Interviewer: The target is a DUF4325 domain-containing protein from Burkholderiales: MSKMIKIATDFSEAPAGRFYDDGPFPGAKFRDEILVPAIREYESVLIDLDGTAGYGSSFLEEAFGGAVRLMKLSVAAASAAIKFKSSDESLVMEIQTYIRDAAAS

The starting binder is an antibody Fv: VH: QVQLVQSGAEVKKPGASVKLSCKASGYDFDDYLAHWVRQAPGQSLEWLGWIDPGVGFTQYSQKFQDRVTITRDTSARTSYMELSSLRSGDTAVYFCARDNEDSEDPLIEYWGKGTLVTVSS VL: DIQMTQSPDSLAVSLGERATINCKSSQSLYDDFNQVDDLAWYQQKPGQPPKVLIYWASKRASGVPDRFSASGSGTDFTLTISSLQAADVAVYYCHQYFMDPRTFGQGTKVEIK

Predicted starting complex, target first:
Amino acid sequence: MSKMIKIATDFSEAPAGRFYDDGPFPGAKFRDEILVPAIREYESVLIDLDGTAGYGSSFLEEAFGGAVRLMKLSVAAASAAIKFKSSDESLVMEIQTYIRDAAAS
Amino acid sequence: QVQLVQSGAEVKKPGASVKLSCKASGYDFDDYLAHWVRQAPGQSLEWLGWIDPGVGFTQYSQKFQDRVTITRDTSARTSYMELSSLRSGDTAVYFCARDNEDSEDPLIEYWGKGTLVTVSS
Amino acid sequence: DIQMTQSPDSLAVSLGERATINCKSSQSLYDDFNQVDDLAWYQQKPGQPPKVLIYWASKRASGVPDRFSASGSGTDFTLTISSLQAADVAVYYCHQYFMDPRTFGQGTKVEIK
Repeated sequence: MSKMIKIATDFSEAPAGRFYDDGPFPGAKFRDEILVPAIREYESVLIDLDGTAGYGSSFLEEAFGGAVRLMKLSVAAASAAIKFKSSDESLVMEIQTYIRDAAAS
Repeated sequence: QVQLVQSGAEVKKPGASVKLSCKASGYDFDDYLAHWVRQAPGQSLEWLGWIDPGVGFTQYSQKFQDRVTITRDTSARTSYMELSSLRSGDTAVYFCARDNEDSEDPLIEYWGKGTLVTVSS
Repeated sequence: DIQMTQSPDSLAVSLGERATINCKSSQSLYDDFNQVDDLAWYQQKPGQPPKVLIYWASKRASGVPDRFSASGSGTDFTLTISSLQAADVAVYYCHQYFMDPRTFGQGTKVEIK
């Protein structure tokens, strides 16, 4: 069974910051409370990125790059486990880069 | 040349377990997901799960997660699939398979020849 | 889970004639990460493992003859064999690799009439 997560409704309409000290809805919180638990429980996860006020690079890198580092996912494993839906192609390309860089480290 | 060499046919009774092996050659075993897929006689293909051999991370079909275990031995370049609590409906050819060269688009591309498992009383 | 439904279940076609197989998915297969549809077509002959013919809905795999082509997007996909040959007698499966569990259509058996 797969899981759909819409960040705007399931987390925040205004996600921002990297670590818990950066505000109420940082990337580390999304990673720890929503993304990593879903990857562990479901066969795959579809992330709907639409409907927020936007995303900072620190949020995206910590949420998705951070999940890859925490779980030690290869690019292949991350690509199988995490899928994206977005009206903004450049946003998905940016996340793709963070995943690749995190898997390489 | 990518090759996946699977263990020989098995005959089991209901309630037993089976552990199948798949030895890889011709590529870096740690760099690609290893999949297990089965096909019951006259039926379509059914995905069981995958393992990331570099770190041992696994994903299972929810249908089988209580009965299937996928493991690997990186020094032997071999993945294993164990299915427990066998029943007659588990009679099938079990394939191991590997993703394609593009790790960001994990299409199953390379297949072993399959191992027939027959479950009969 | 994403259900894959093929039509027809079986198809008899004269040598040299066109064979057409349709596949529908219960959800869109468009992958915004890779900007392609994660749909493949496999050929399987008796006693053999499946062989990839098409991936990304329309891209022929290496070594696959030009008579195999495919089209479609989203939820509706088609495989075409433009001029059926004896070697093309097989069962054909559509396969989605967008979401796990990965799923296959029920298969279409292609025979010579």

Where do they meet?

Designer: Every structure here is computed, and every verdict on binding comes from a predicted interface score, not a measurement. H: and L: mark the binder's heavy and light chains, target residues have no prefix, and numbering is sequential along each chain.

The heavy chain covers the largely nonpolar stretch from M71 to A80 and reaches Q96 and R100. CDR-L3 lies against E43 and the strand residues S44, L46 and K83, while CDR-L1 touches the region from F84 to Q96. Each mutant is compared with the parent, the best design so far.

Interviewer: What does H:E104Q do?

Designer: The modelled interaction gets weaker. In CDR-H3, the glutamate forms a salt bridge with R100 and a hydrogen bond to Q96. Glutamine, similar in size but neutral, keeps no steady contact, suggesting that charge holds this side chain in place.

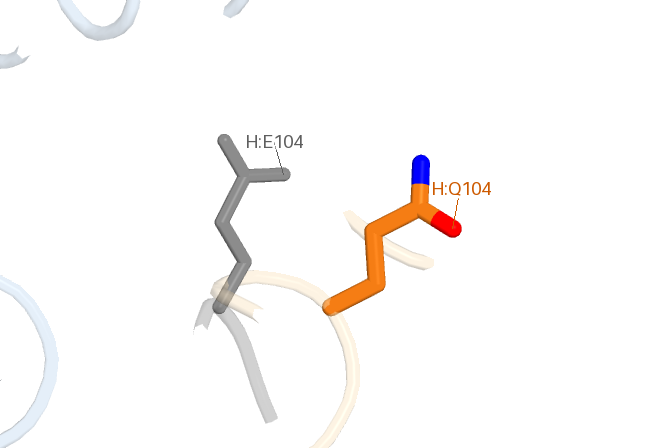
H:E104Q, with the old side chain in gray overlaid on the new pose in orange; target residues, blue in close-ups, are too distant to appear. Throughout, dashed lines are the polar contacts of just the one model drawn; only those that persist from model to model count as bonds in the text.

Interviewer: And L:F98H, in CDR-L3?

Designer: It is predicted to bind far worse. Phenylalanine rests against K83 and hydrogen-bonds to it through the backbone. The smaller, more polar histidine may support that arrangement poorly, but the mutant has no reliable pose to interpret.

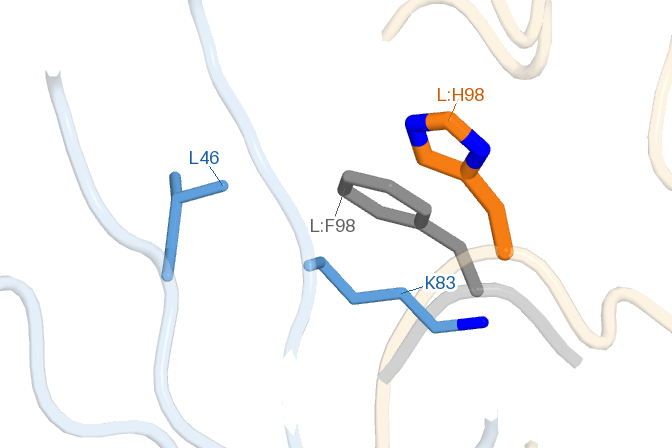
L:F98H with target residues L46 and K83.

Interviewer: What about L:P101A, in the same loop?

Designer: It is far inferior by the score. Proline's packing against E43 gives way to a backbone hydrogen bond, while L:M99 loses K83 and H:S103 loses V75 and A76. The rigid ring probably shapes the loop in a way that seats both chains.

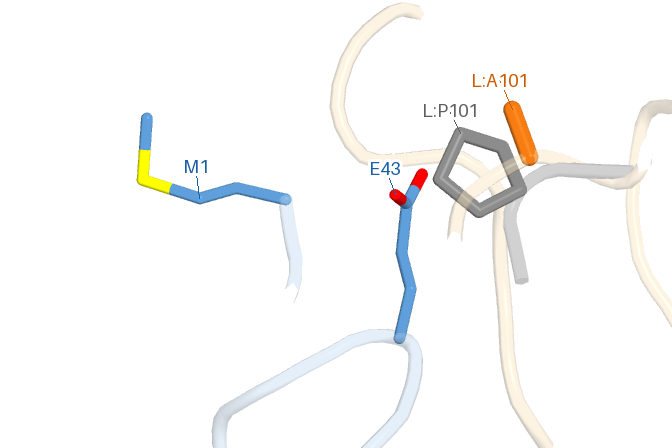
L:P101A with target residues M1 and E43.

Interviewer: How does H:S103Y fare?

Designer: Predicted binding is worse. This CDR-H3 serine sits against V75 and A76, whereas tyrosine finds no lasting contact, and the L:F98 backbone bond to K83 disappears. The aromatic ring may be too large here.

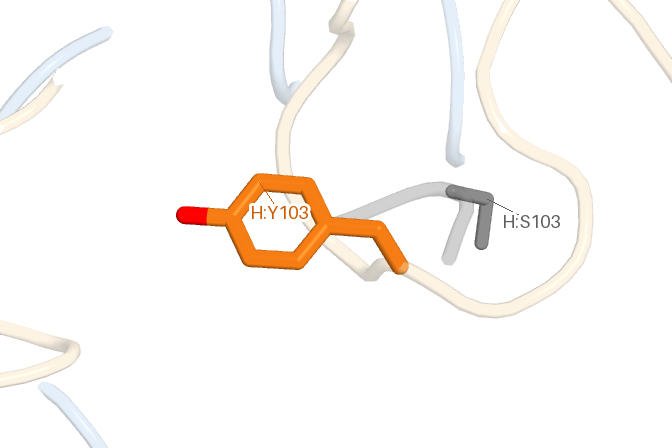
H:S103Y, with the old binder overlaid on the new pose and no target residue near enough to draw.

Interviewer: And H:E104R?

Designer: It weakens the modelled interaction. The salt bridge and Q96 contacts vanish, and a positive charge now sits beside R100. Together with the glutamine mutant, this points to a preference for an acid.

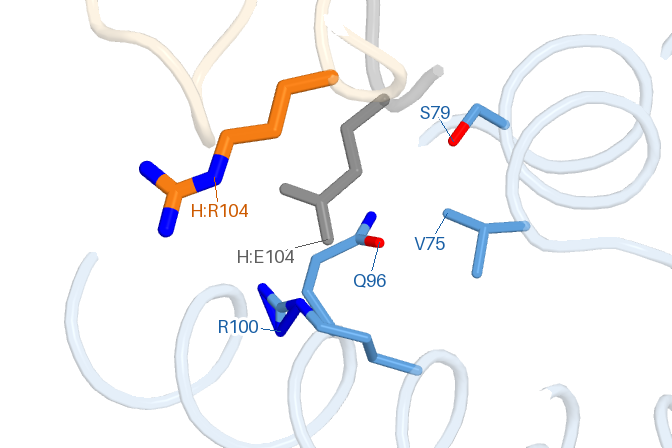
H:E104R with target residues V75, S79, Q96 and R100.

Interviewer: What happens with L:R102M?

Designer: It is predicted to bind much worse. This CDR-L3 arginine only grazes A80, and methionine makes no stable contact, so direct contacts don't explain the drop. H:S103 loses V75 and A76, and L:M99 loses K83, so arginine may support the surrounding loops.

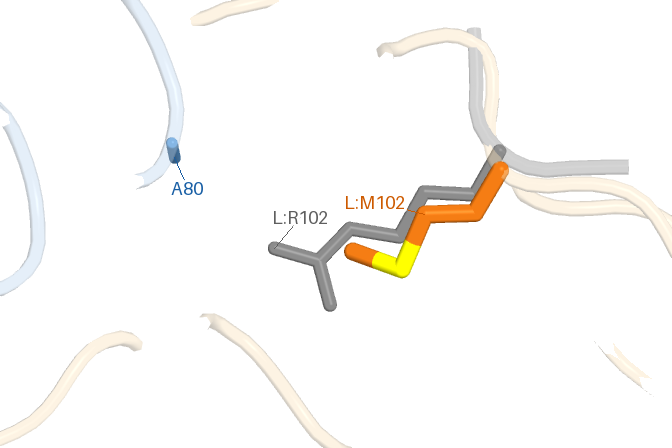
L:R102M with target residue A80.

Interviewer: And L:D32L, in CDR-L1?

Designer: By the score, it is inferior. Aspartate touches K85 and hydrogen-bonds to the S86 backbone. Leucine trades that bond for wider packing across K85, S86, E89 and V92, but L:F33 loses V92. The branched, nonpolar side chain may crowd its neighbour.

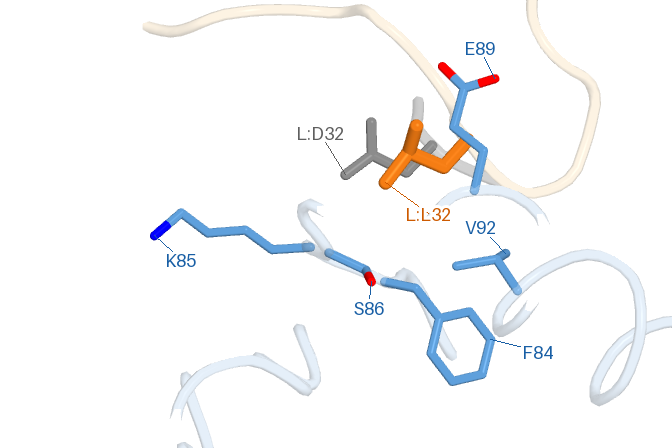
L:D32L with target residues F84, K85, S86, E89 and V92.

Interviewer: What does L:D100Q do?

Designer: The modelled interaction gets weaker. In CDR-L3, aspartate lies against E43 and bonds to S44 through its backbone. Glutamine keeps both contacts and adds others, including S2 and A80, yet L:F98 loses its bond to K83. The local gains may come at the expense of the loop's alignment.

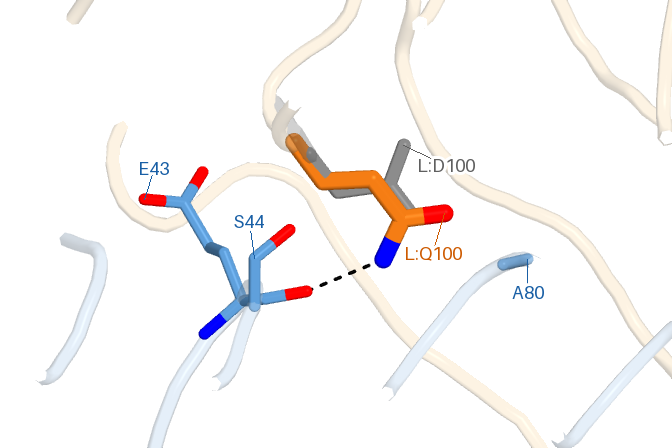
L:D100Q with target residues E43, S44 and A80.

Interviewer: How about H:S103P?

Designer: It is predicted to bind better and becomes the parent. Proline keeps serine's contacts with V75 and A76, and L:F33 gains M93, although that also happens in weaker mutants. More likely, a compact nonpolar ring suits this helical patch and steadies the loop without tyrosine's bulk.

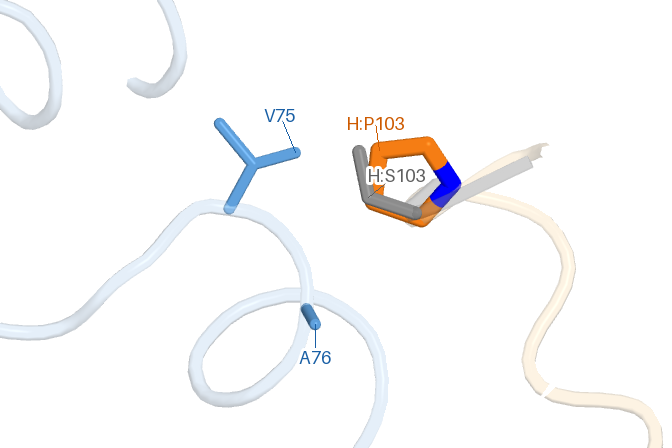
H:S103P with target residues V75 and A76.

Interviewer: And L:F33W, in CDR-L1?

Designer: Predicted binding is about the same, so phenylalanine stays. It lies against V92, M93 and Q96, while tryptophan reaches F84, Q96 and I99 and adds a backbone bond to Q96. However, H:P103 loses V75 and H:E104 loses its packing against Q96, so gains and losses seem to cancel.

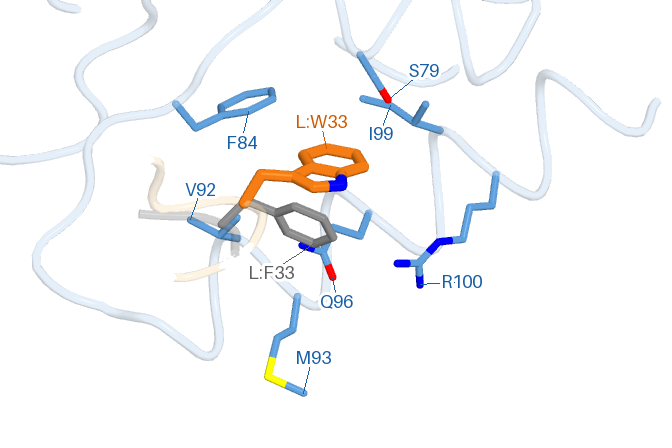
L:F33W with target residues including F84, V92, M93, Q96 and I99.

Interviewer: What about H:D52S, in CDR-H2?

Designer: The modelled interaction gets far weaker. Aspartate hydrogen-bonds to both the side chain and backbone of S74 and touches A77. Serine keeps only the side-chain bond, and L:F98 loses its bond to K83. Serine may be too short to span this site.

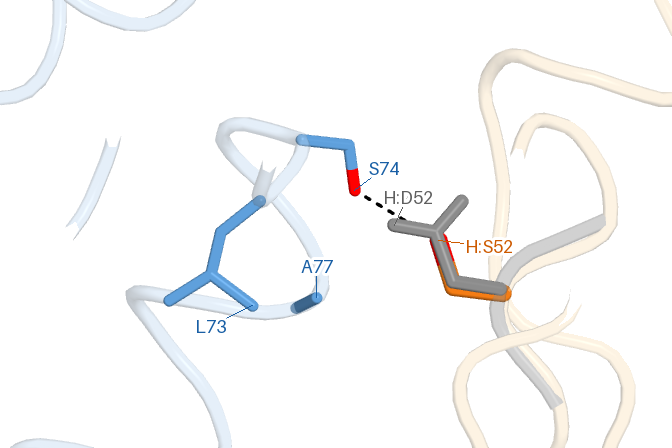
H:D52S with target residues L73, S74 and A77.

Interviewer: How does L:D32A fare?

Designer: It is superior by the score and joins H:S103P in the parent. Alanine gives up the S86 backbone bond and only brushes F84, S86, E89 and V92. Elsewhere, L:Y30 gains a hydrogen bond to E89 and L:F98 reaches L46, though H:E104 stops packing against R100. Removing an acid near E89 may help, provided the replacement is small, as leucine is not.

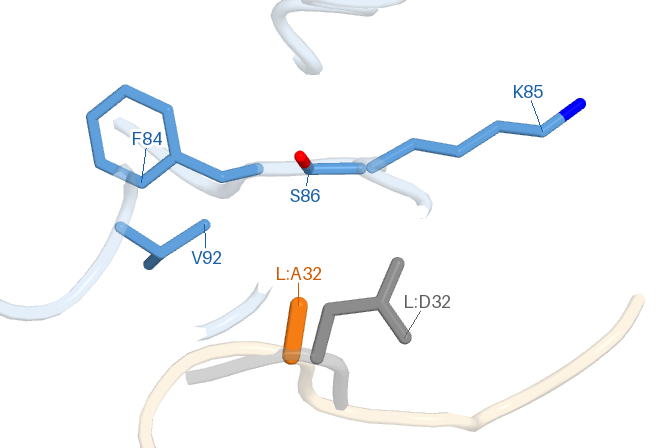
L:D32A with target residues F84, K85, S86 and V92.

Interviewer: And L:D100K?

Designer: It is predicted to bind far worse. Lysine might seem a natural partner for E43, but aspartate's contacts with E43 and S44 give way to a pose too uncertain to read. The cause remains unclear.

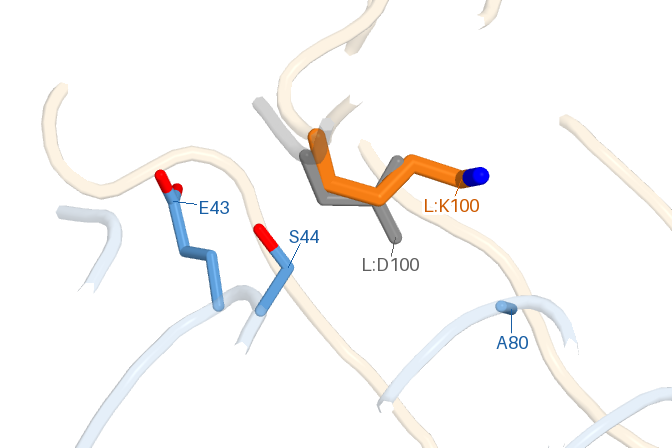
L:D100K with target residues E43, S44 and A80.

Interviewer: What happens with H:D52Q?

Designer: It is roughly level by the score, so the parent stands. Like aspartate, glutamine touches A77, but it bonds to the backbones of K72 and S74 instead of the S74 side chain. Set beside serine, this suggests that polar reach matters more than charge here.

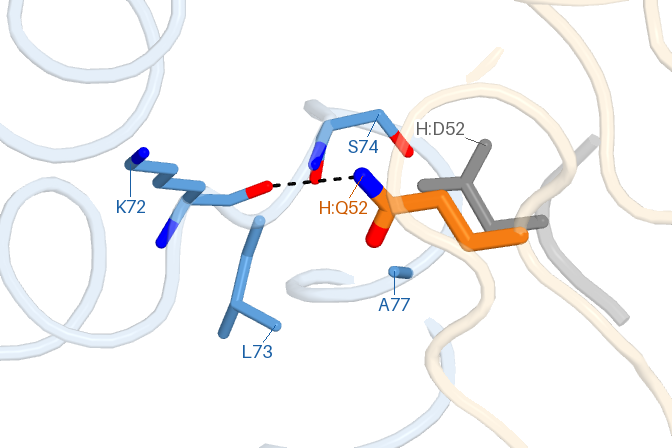
H:D52Q with target residues K72, L73, S74 and A77.

Interviewer: And L:D100N?

Designer: The modelled interaction weakens. Asparagine retains the E43 and S44 contacts and adds a bond to the E43 backbone. L:D31 gains a salt bridge with K83, but L:F98 loses its bond there and H:W50 loses A80. Since even this close analogue falls short, aspartate's charge may help organize the loop.

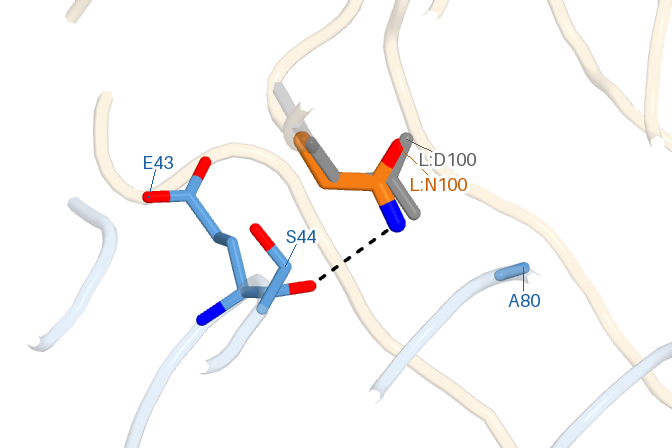
L:D100N with target residues E43, S44 and A80.

Interviewer: Which design is best overall?

Designer: H:S103P+L:D32A, which has a confidently modelled interface and is predicted to bind far better than the start: VH: QVQLVQSGAEVKKPGASVKLSCKASGYDFDDYLAHWVRQAPGQSLEWLGWIDPGVGFTQYSQKFQDRVTITRDTSARTSYMELSSLRSGDTAVYFCARDNEDPEDPLIEYWGKGTLVTVSS VL: DIQMTQSPDSLAVSLGERATINCKSSQSLYDAFNQVDDLAWYQQKPGQPPKVLIYWASKRASGVPDRFSASGSGTDFTLTISSLQAADVAVYYCHQYFMDPRTFGQGTKVEIK

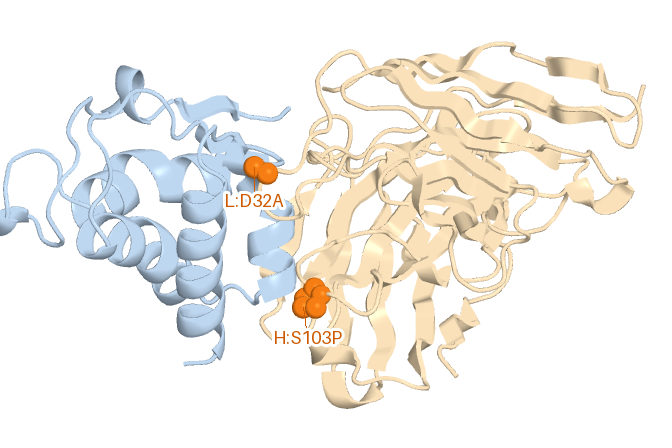
The whole final complex, with the target pale blue, the binder pale orange, and H:P103 and L:A32 as orange spheres.

Interviewer: What does this target want from a binder?

Designer: On the heavy chain, the predictions favor compact H:P103 against V75 and A76, acidic H:E104 opposite R100, and a polar side chain at H:52 long enough to engage both S74 and A77. H:L33, H:W50 and H:F57 cover the nearby nonpolar surface, though no mutation tests them.

On the light chain, they favor small, neutral L:A32 beside an aromatic at L:33, either phenylalanine or tryptophan. They also favor keeping L:F98, L:D100, L:P101 and L:R102, with that loop's backbone bonds to S44 and K83.

They argue against bulk at H:103 or L:32, losing the acid at H:104 or L:100, and shortening H:52 to serine. Extra contacts alone are a poor guide: every mutant seen to lose the L:F98 bond to K83 is predicted to bind worse, whatever it gains elsewhere.